# Substitutions in a nanobody modelled against a prevent-host-death family protein

Target, a prevent-host-death family protein from Coriobacteriia (possibly a single domain of it): MDGSAKLPPPAPVGITELKNNFASIAKRVHDTSVPCTVLKQGRAYVAIVPVDPGYRTMGKYACNQYTRVLRRLFTFCRNAHDHRITFVLRRRNEDYVAIAPLDPPDTED

Starting binder, a nanobody (VHH): QLQLVESGGGLVQAGGSMRLSCAASRNVVSFTVGWHRQAPGKQRELVAKIFETSPKYADSVKGRFTISRDNTKNTVYLQMNSLKVEDTAVYYCAALNPRIAVMYWGQGTQVTVSS

A model of the two together, with the target as the first chain:
């Protein structure tokens, strides 16, 4: 990641691009701690986010194995969005990344 | 809109200490705040982050750097001890609002460690 020229938010990705590139997107989020917004039909849908130590205070959460989530990625994204659940993806007994619902944009900020 | 302003960088001898500060323009209690750094010719990397009272550190700085925050002042600190030449970099304050997946960055402060 080249941070010197631009603070590059990773460009948002569509849900299909996420499915096709999940491993690389998740690794980038994990390694850089910079989230990736996921769009559905051009609208912010969910995000792939780094796992923070206090994630339990951010609302509902559930832990799942990374490979299980990858096999059913659309279902996990839909459930995160519809039920406002943060899914922490575990890999080799460690928290790796999470799929998180998004709140509406904060117009005060 | 969240603005982050770093201060405290400069030149320091190897083995020395330095404290960086990052002032936020508004309340960041619900954000994950932290520090990234970028050395010449290298990619920007996470140094330390903190959510509420729970810090996380890059392996290369564990035991030498301490992150803390003062929510009454909207300020995040990085205490850097036992500095090494390889710690030389521009240090950027960062804040992540995970509810909207927006990351805010400061403009950076140079830290130079001379042998």
């Amino acid at each position: 990641m080249d941070g010197s020229a631009k603070l590059p938010p990773p460009a948002p990705v569509g849900i299909t691009e996420l499915k096709n590139n999940f491993a690389s997107i998740a690794k980038r989020v994990h390694d850089t701690s910079v989230p990736c917004t996921v769009l559905k039909q051009g609208r912010a849908y969910v995000a792939i986010v780094p796992v923070d130590p206090g994630y339990r205070t951010m609302g509902k959460y559930a832990c799942n194995q990374y490979t299980r989530v990858l096999r059913r990625l659309f279902t996990f994204c839909r459930n995160a969005h519809d039920h406002r659940i943060t899914f922490v993806l575990r890999r080799r007994n460690e928290d790796y990344v999470a799929i998180a619902p998004l709140d509406p944009p904060d117009t005060e900020d | 809109q969240l603005q982050l302003v770093e201060s405290g960088g400069g030149l320091v001898q190897a083995g020395g200490s330095m404290r960086l500060s990052c002032a936020a323009s508004r309340n960041v209690v619900s954000f994950t705040v932290g520090w990234h750094r970028q050395a010449p010719g290298k990619q920007r990397e996470l140094v330390a982050k903190i959510f509420e009272t729970s810090p996380k550190y890059a392996d290369s700085v564990k035991g030498r750097f301490t992150i803390s925050r003062d929510n009454t002042k909207n300020t995040v600190y990085l205490q850097m001890n036992s500095l090494k030449v390889e710690d030389t970099a521009v240090y950027y304050c960062a804040a992540l609002n995970p509810r909207i997946a927006v990351m805010y960055w400061g403009q950076g402060t140079q830290v130079t460690v001379s042998s």

The site combined nonpolar target residues, including V34, P35, P50 and M58, with the acidic loop residues D52 and D103. In the starting design, the binder's CDR3 covered the nonpolar group and held target D103 through R99. Binder T32 in CDR1 and K49 in CDR2 engaged target D52, while framework residues R44 and W105 rested against target L7.

Structures and changes in binding all came from computational prediction, and none was measured experimentally. Residues are numbered sequentially along each chain rather than by an antibody scheme.

## 1. F51T and P98V

Predicted affinity was higher than for the starting design with F51T in CDR2 and P98V in CDR3. Binder P98 had touched only target M58, whereas valine also reached V49. Binder residue 51 moved from target G54 to D52, and the pose shifted, ending the packing of binder T32 against D52. Wider hydrophobic contact at position 98 may have helped, although the two effects could not be separated. This variant became the working design.

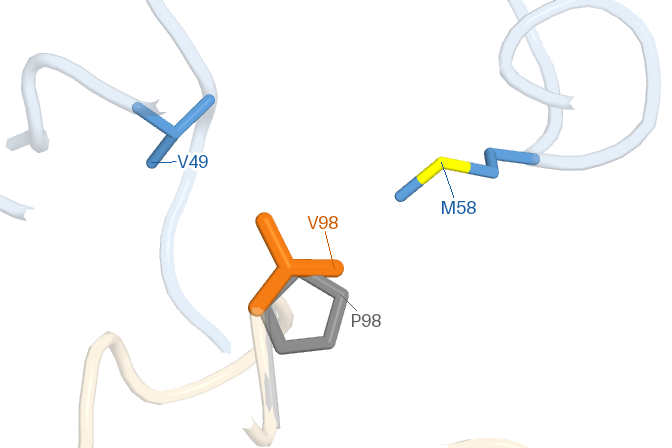
Close-up of P98V, with the old side chain in gray, the new one in orange and target V49 and M58 in blue. The close-ups each come from a single predicted structure, whose polar contacts are dashed; a bond that most other predictions lack is treated as absent in the text.

## 2. K49R and T51F

The modelled interface improved with K49R and the reversion T51F, both in CDR2. Arginine kept the lysine's hydrogen bond to target S33 and salt bridge with D52, adding packing against D52 and a hydrogen bond to the target V51 backbone, which binder K56 now also bonded. The restored phenylalanine touched target G54 as well as D52. Either the arginine's extra hydrogen-bond donors or the ring's broader surface could have contributed. Both substitutions were carried forward.

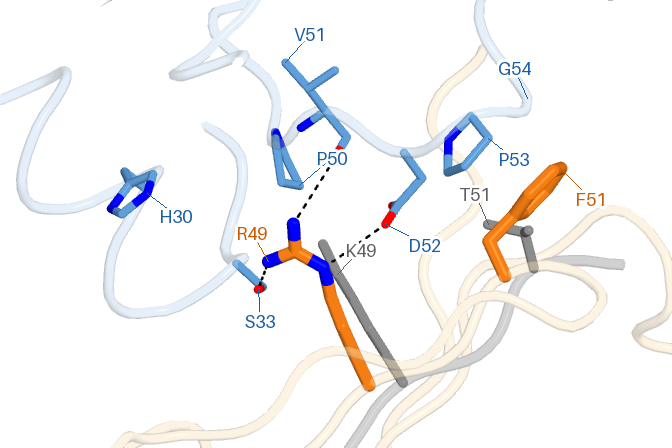
K49R and T51F beside target S33, V51, D52 and G54.

## 3. T32R

T32R in CDR1 was predicted to weaken binding greatly and was discarded. The threonine had formed a hydrogen bond with target D52, and the arginine variant could not be placed reliably on the target. Although arginine can pair with aspartate, its long side chain may not have fitted where a short one already reached.

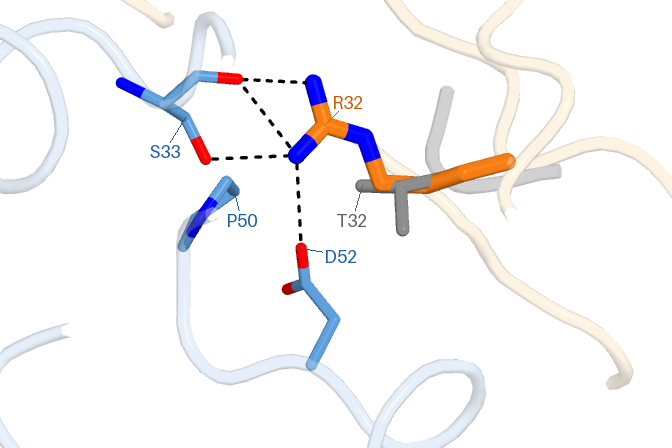
T32R with target S33, P50 and D52.

## 4. F51N and S54W

With F51N and S54W in CDR2, the modelled interface deteriorated sharply. Asparagine gained a hydrogen bond to target D52 but lacked the ring's contact with G54. Binder S54 had lain against target P53, whereas tryptophan found no consistent partner, and binder K56 lost its bond to the target V51 backbone. The new hydrogen bond apparently did not offset these losses. Neither substitution was kept.

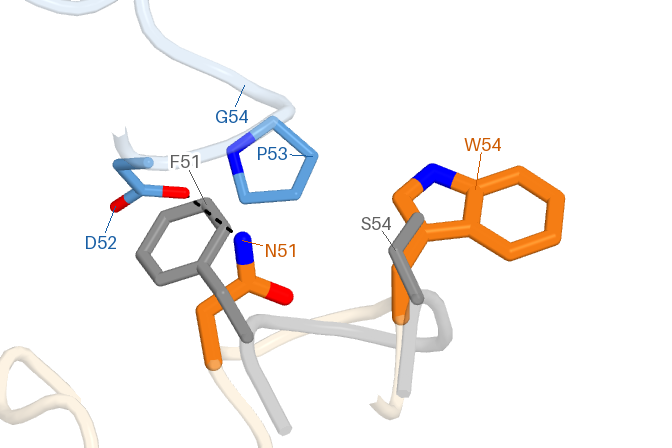
F51N and S54W near target D52, P53 and G54.

## 5. R99W

Predicted affinity was much lower after R99W in CDR3, and the working design was retained. The arginine had packed against target D103 and shared a backbone-to-backbone hydrogen bond with it. Tryptophan gave no dependable binding arrangement. A rigid, neutral ring probably suited this acidic loop less well than a flexible, positively charged side chain.

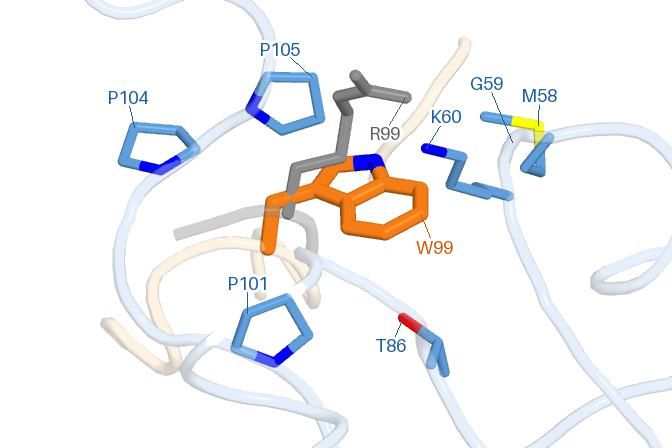
R99W with target residues including M58, P101 and P104.

## 6. T32A and R49E

Together, T32A and R49E were predicted to weaken binding severely, and both were dropped. The model could not settle on an orientation for the binder. Alanine lacked the hydroxyl with which threonine could bond target D52, while glutamate put a negative charge where arginine had formed a salt bridge with that same aspartate. Lost hydrogen bonding, charge repulsion or both may have been responsible.

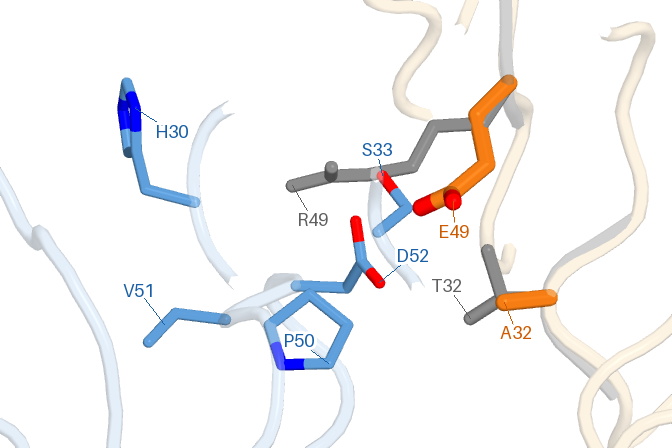
T32A and R49E laid onto the earlier design's pose, with target S33, V51 and D52.

## 7. V98I and I100L

The CDR3 substitutions V98I and I100L gave lower predicted affinity and were not adopted. Binder residue 98 still touched target V49 and M58, and binder residue 100 still touched target D103. Both side chains remained aliphatic, and the unchanged contacts did not explain the decline.

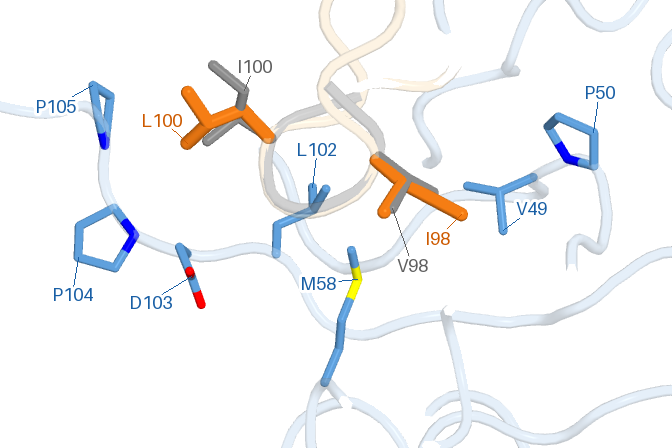
V98I and I100L with target V49, M58 and D103.

## 8. V98H

V98H in CDR3 was predicted to strengthen binding. Valine had contacted target V49 and M58. Histidine gave up V49 but hydrogen-bonded to target D52 and lay against D52, G54, Y55 and M58. Its ring offers both a flat packing surface and polar nitrogens, which plausibly suited this boundary between acidic and nonpolar residues.

The pose also shifted. Binder R49 lost its hydrogen bonds to target S33 and V51 and came to rest on P53, and binder R26 lost a salt bridge with target D109. New packing joined binder T32 to target D52, and binder Q43 to target T32. The variant became the working design.

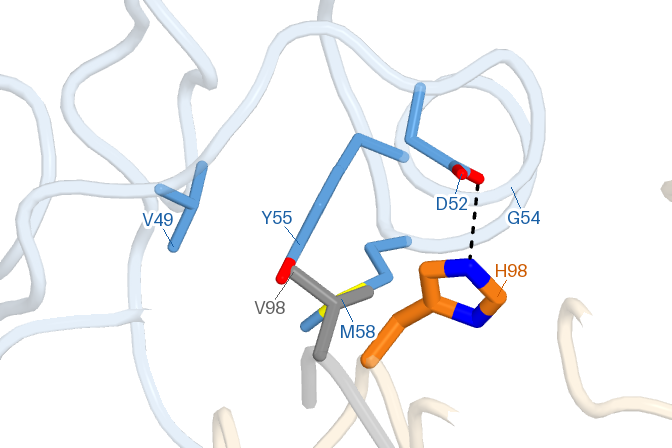
V98H among target V49, D52, G54, Y55 and M58.

## 9. L96R and A101Y

The modelled interface deteriorated greatly with L96R and A101Y in CDR3, so neither was kept. Both original residues had touched target P35. Arginine retained that contact, hydrogen-bonded to target S33 and formed a salt bridge with D52, while tyrosine moved to target V49 and A100. Elsewhere, binder Q43, F51 and H98 lost contact with target T32, T57 and G54, respectively. The larger side chains may have disturbed the surrounding fit despite their own new interactions.

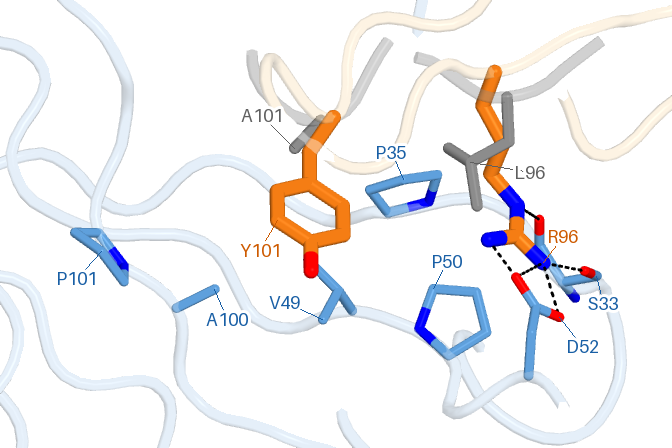
L96R and A101Y with target S33, P35, V49, D52 and A100.

## 10. F51T and A101G

Combining F51T with A101G made predicted affinity far lower, and the variant was set aside. No reliable complex emerged. Binder F51 had covered target P53, G54 and T57, and binder A101 had touched target P35. Both substitutions removed nonpolar surface, and glycine may have loosened CDR3. Since F51T had been part of an improvement in variant 1, threonine at that position was not necessarily the cause.

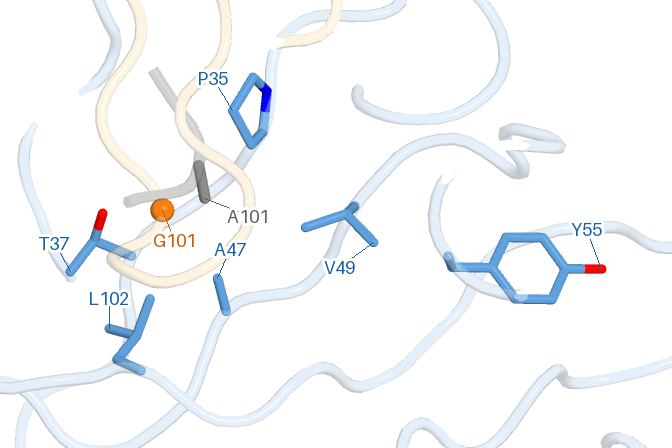
A101G with target residues including P35, V49 and Y55.

## 11. R99L and I100R

R99L with I100R was predicted to weaken binding markedly, leaving the working design unchanged. Binder R99 had made both a backbone hydrogen bond and a salt bridge with target D103, whereas binder I100 only grazed target L102, D103 and P104. The variant's placement was uncertain, but an arginine one position along apparently could not stand in for R99.

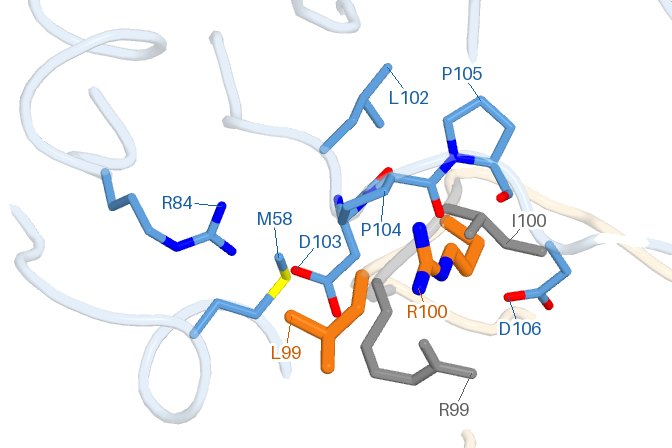
R99L and I100R laid onto the earlier design's pose, with target L102, D103 and P104.

## 12. H98L and R99K

Predicted affinity was much lower with H98L and R99K, and the pair was rejected. Leucine touched target V49, Y55 and M58 but could not reproduce the histidine's hydrogen bond to D52. Lysine kept the backbone bond to target D103 but, despite its charge, made no salt bridge. Binder R49 regained its bonds to target S33 and V51, which seemingly did not compensate for the losses at the two aspartates.

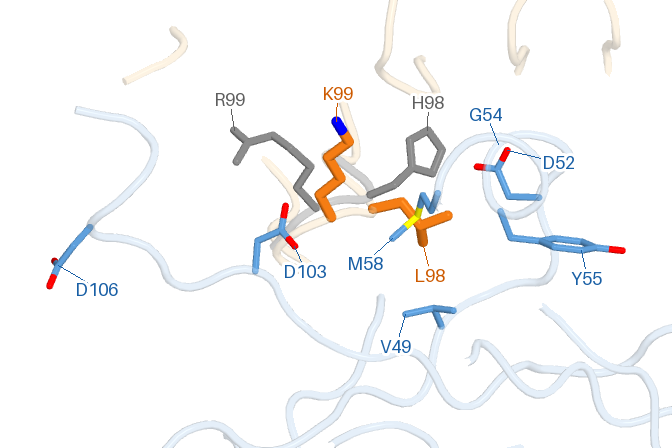
H98L and R99K with target V49, D52, Y55, M58 and D103.

## 13. H98F and R99H

The modelled interface deteriorated when H98F was paired with R99H. Phenylalanine preserved ring contacts with target G54, Y55 and M58 but no longer engaged D52. Histidine at binder position 99 kept the backbone bond to target D103, with a further hydrogen bond in place of the salt bridge. These partial replacements may explain why the decline was smaller than in variant 12. Neither was carried forward.

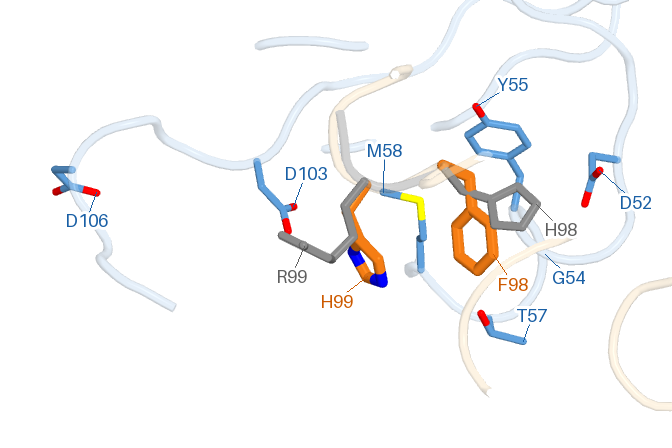
H98F and R99H with target D52, G54, Y55, M58 and D103.

## 14. L96D and R99Y

A large loss of predicted affinity followed L96D and R99Y, and the working design stood. The variant had no well-defined position on the target. Aspartate introduced a negative charge where leucine had lain against target P35 and the acidic D52, and tyrosine removed the positive charge paired with target D103. Either change could have worsened the electrostatic match.

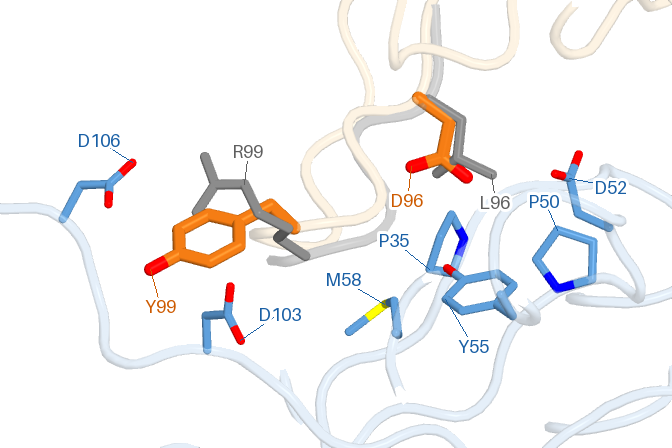
L96D and R99Y laid onto the earlier design's pose, with target P35, D52 and D103.

## 15. T32L

T32L caused the modelled interface to deteriorate substantially and was not retained. Threonine had both bonded to and packed against target D52, whereas leucine touched P50 instead. In the shifted pose, binder R49 and F51 left target P53, and framework L46 met target T32 and S33. Together with variants 3 and 6, this suggested a preference for a small hydrogen-bonding residue at binder position 32.

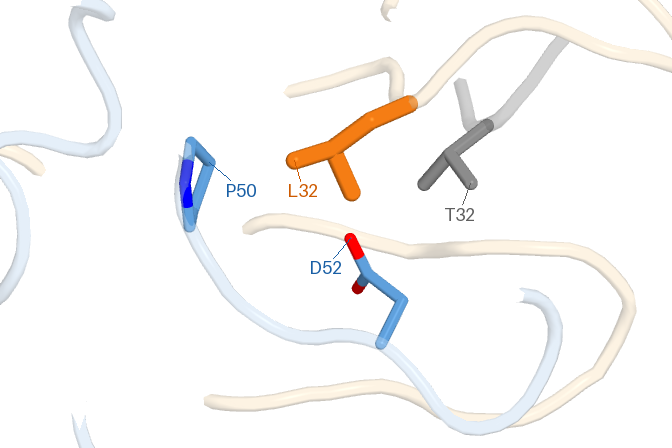
T32L beside target P50 and D52.

## 16. I100L and A101R

I100L and A101R were predicted to weaken binding considerably, and both were discarded. Binder I100 had made only marginal contact with target L102 through P104, while binder A101 sat against target P35. The variant yielded no trustworthy pose. Arginine may have been too large or polar for the alanine's place, although I100L had also appeared in the unfavorable variant 7 and could have contributed.

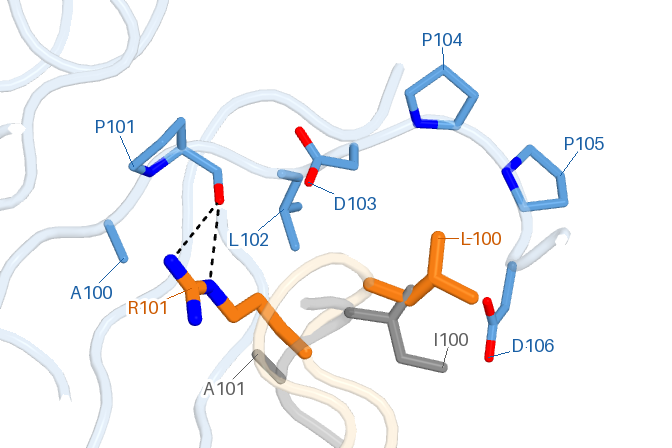
I100L and A101R near target L102, D103 and P104.

## 17. R49S and I100H

Predicted affinity was essentially unchanged by R49S and I100H, so the working design was kept. Serine lost the arginine's contact with target P53 and found no stable replacement, while histidine packed against target D103. Binder K56 regained its bond to the target V51 backbone, and binder M103 moved from target S33 to P35. Both positions may have been tolerant, or a gain may have cancelled a loss.

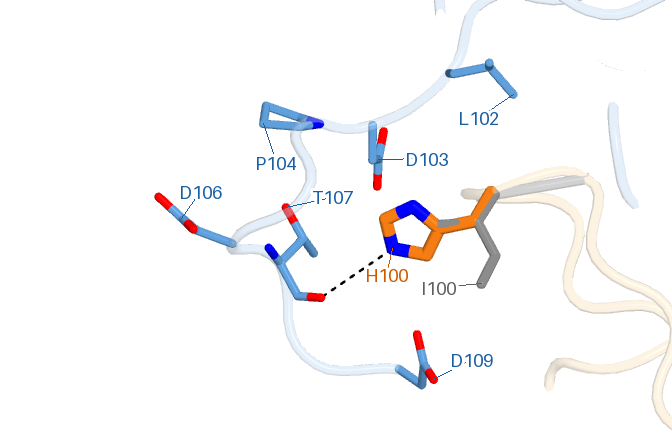
I100H with target L102, D103 and P104.

## Final design and target preferences

The best design overall was variant 8, whose predicted affinity was far higher than that of the starting design. It carried K49R and P98H, with F51 restored, and its interface was modelled with confidence.

Final sequence: QLQLVESGGGLVQAGGSMRLSCAASRNVVSFTVGWHRQAPGKQRELVARIFETSPKYADSVKGRFTISRDNTKNTVYLQMNSLKVEDTAVYYCAALNHRIAVMYWGQGTQVTVSS

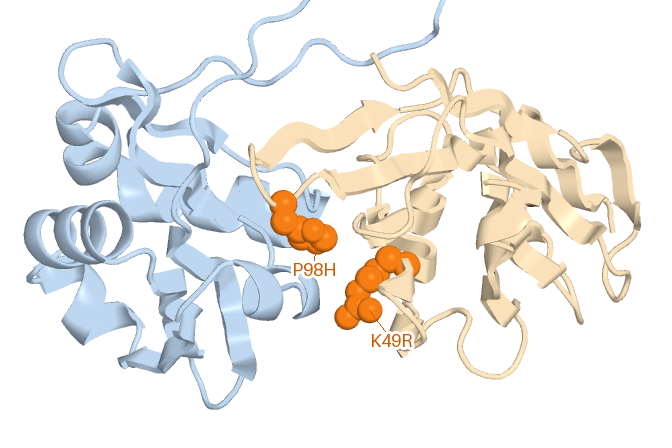
The whole final complex, with the target in pale blue, the binder in pale orange and the side chains changed by K49R and P98H as orange spheres.

The predictions favored a binder that engaged target D52 and D103 while covering the neighboring nonpolar surface. Target D52 was best served by a small hydroxyl-bearing threonine at binder position 32 and a histidine at 98, whose ring also covered target G54, Y55 and M58. Target D103 favored arginine at binder position 99, combining a backbone hydrogen bond with a salt bridge. On the less direct evidence of paired substitutions, the preferred packing came from binder F51 over target P53, G54 and T57, and from binder L96 and the small A101 against target P35. Binder positions 49 and 100 appeared less demanding.

The predictions disfavored bulky residues at binder positions 32 and 101, replacement of binder R99, and acidic side chains near target D52. Extra bonds to D52 brought no predicted benefit in variants 4 and 9, where surrounding packing was lost.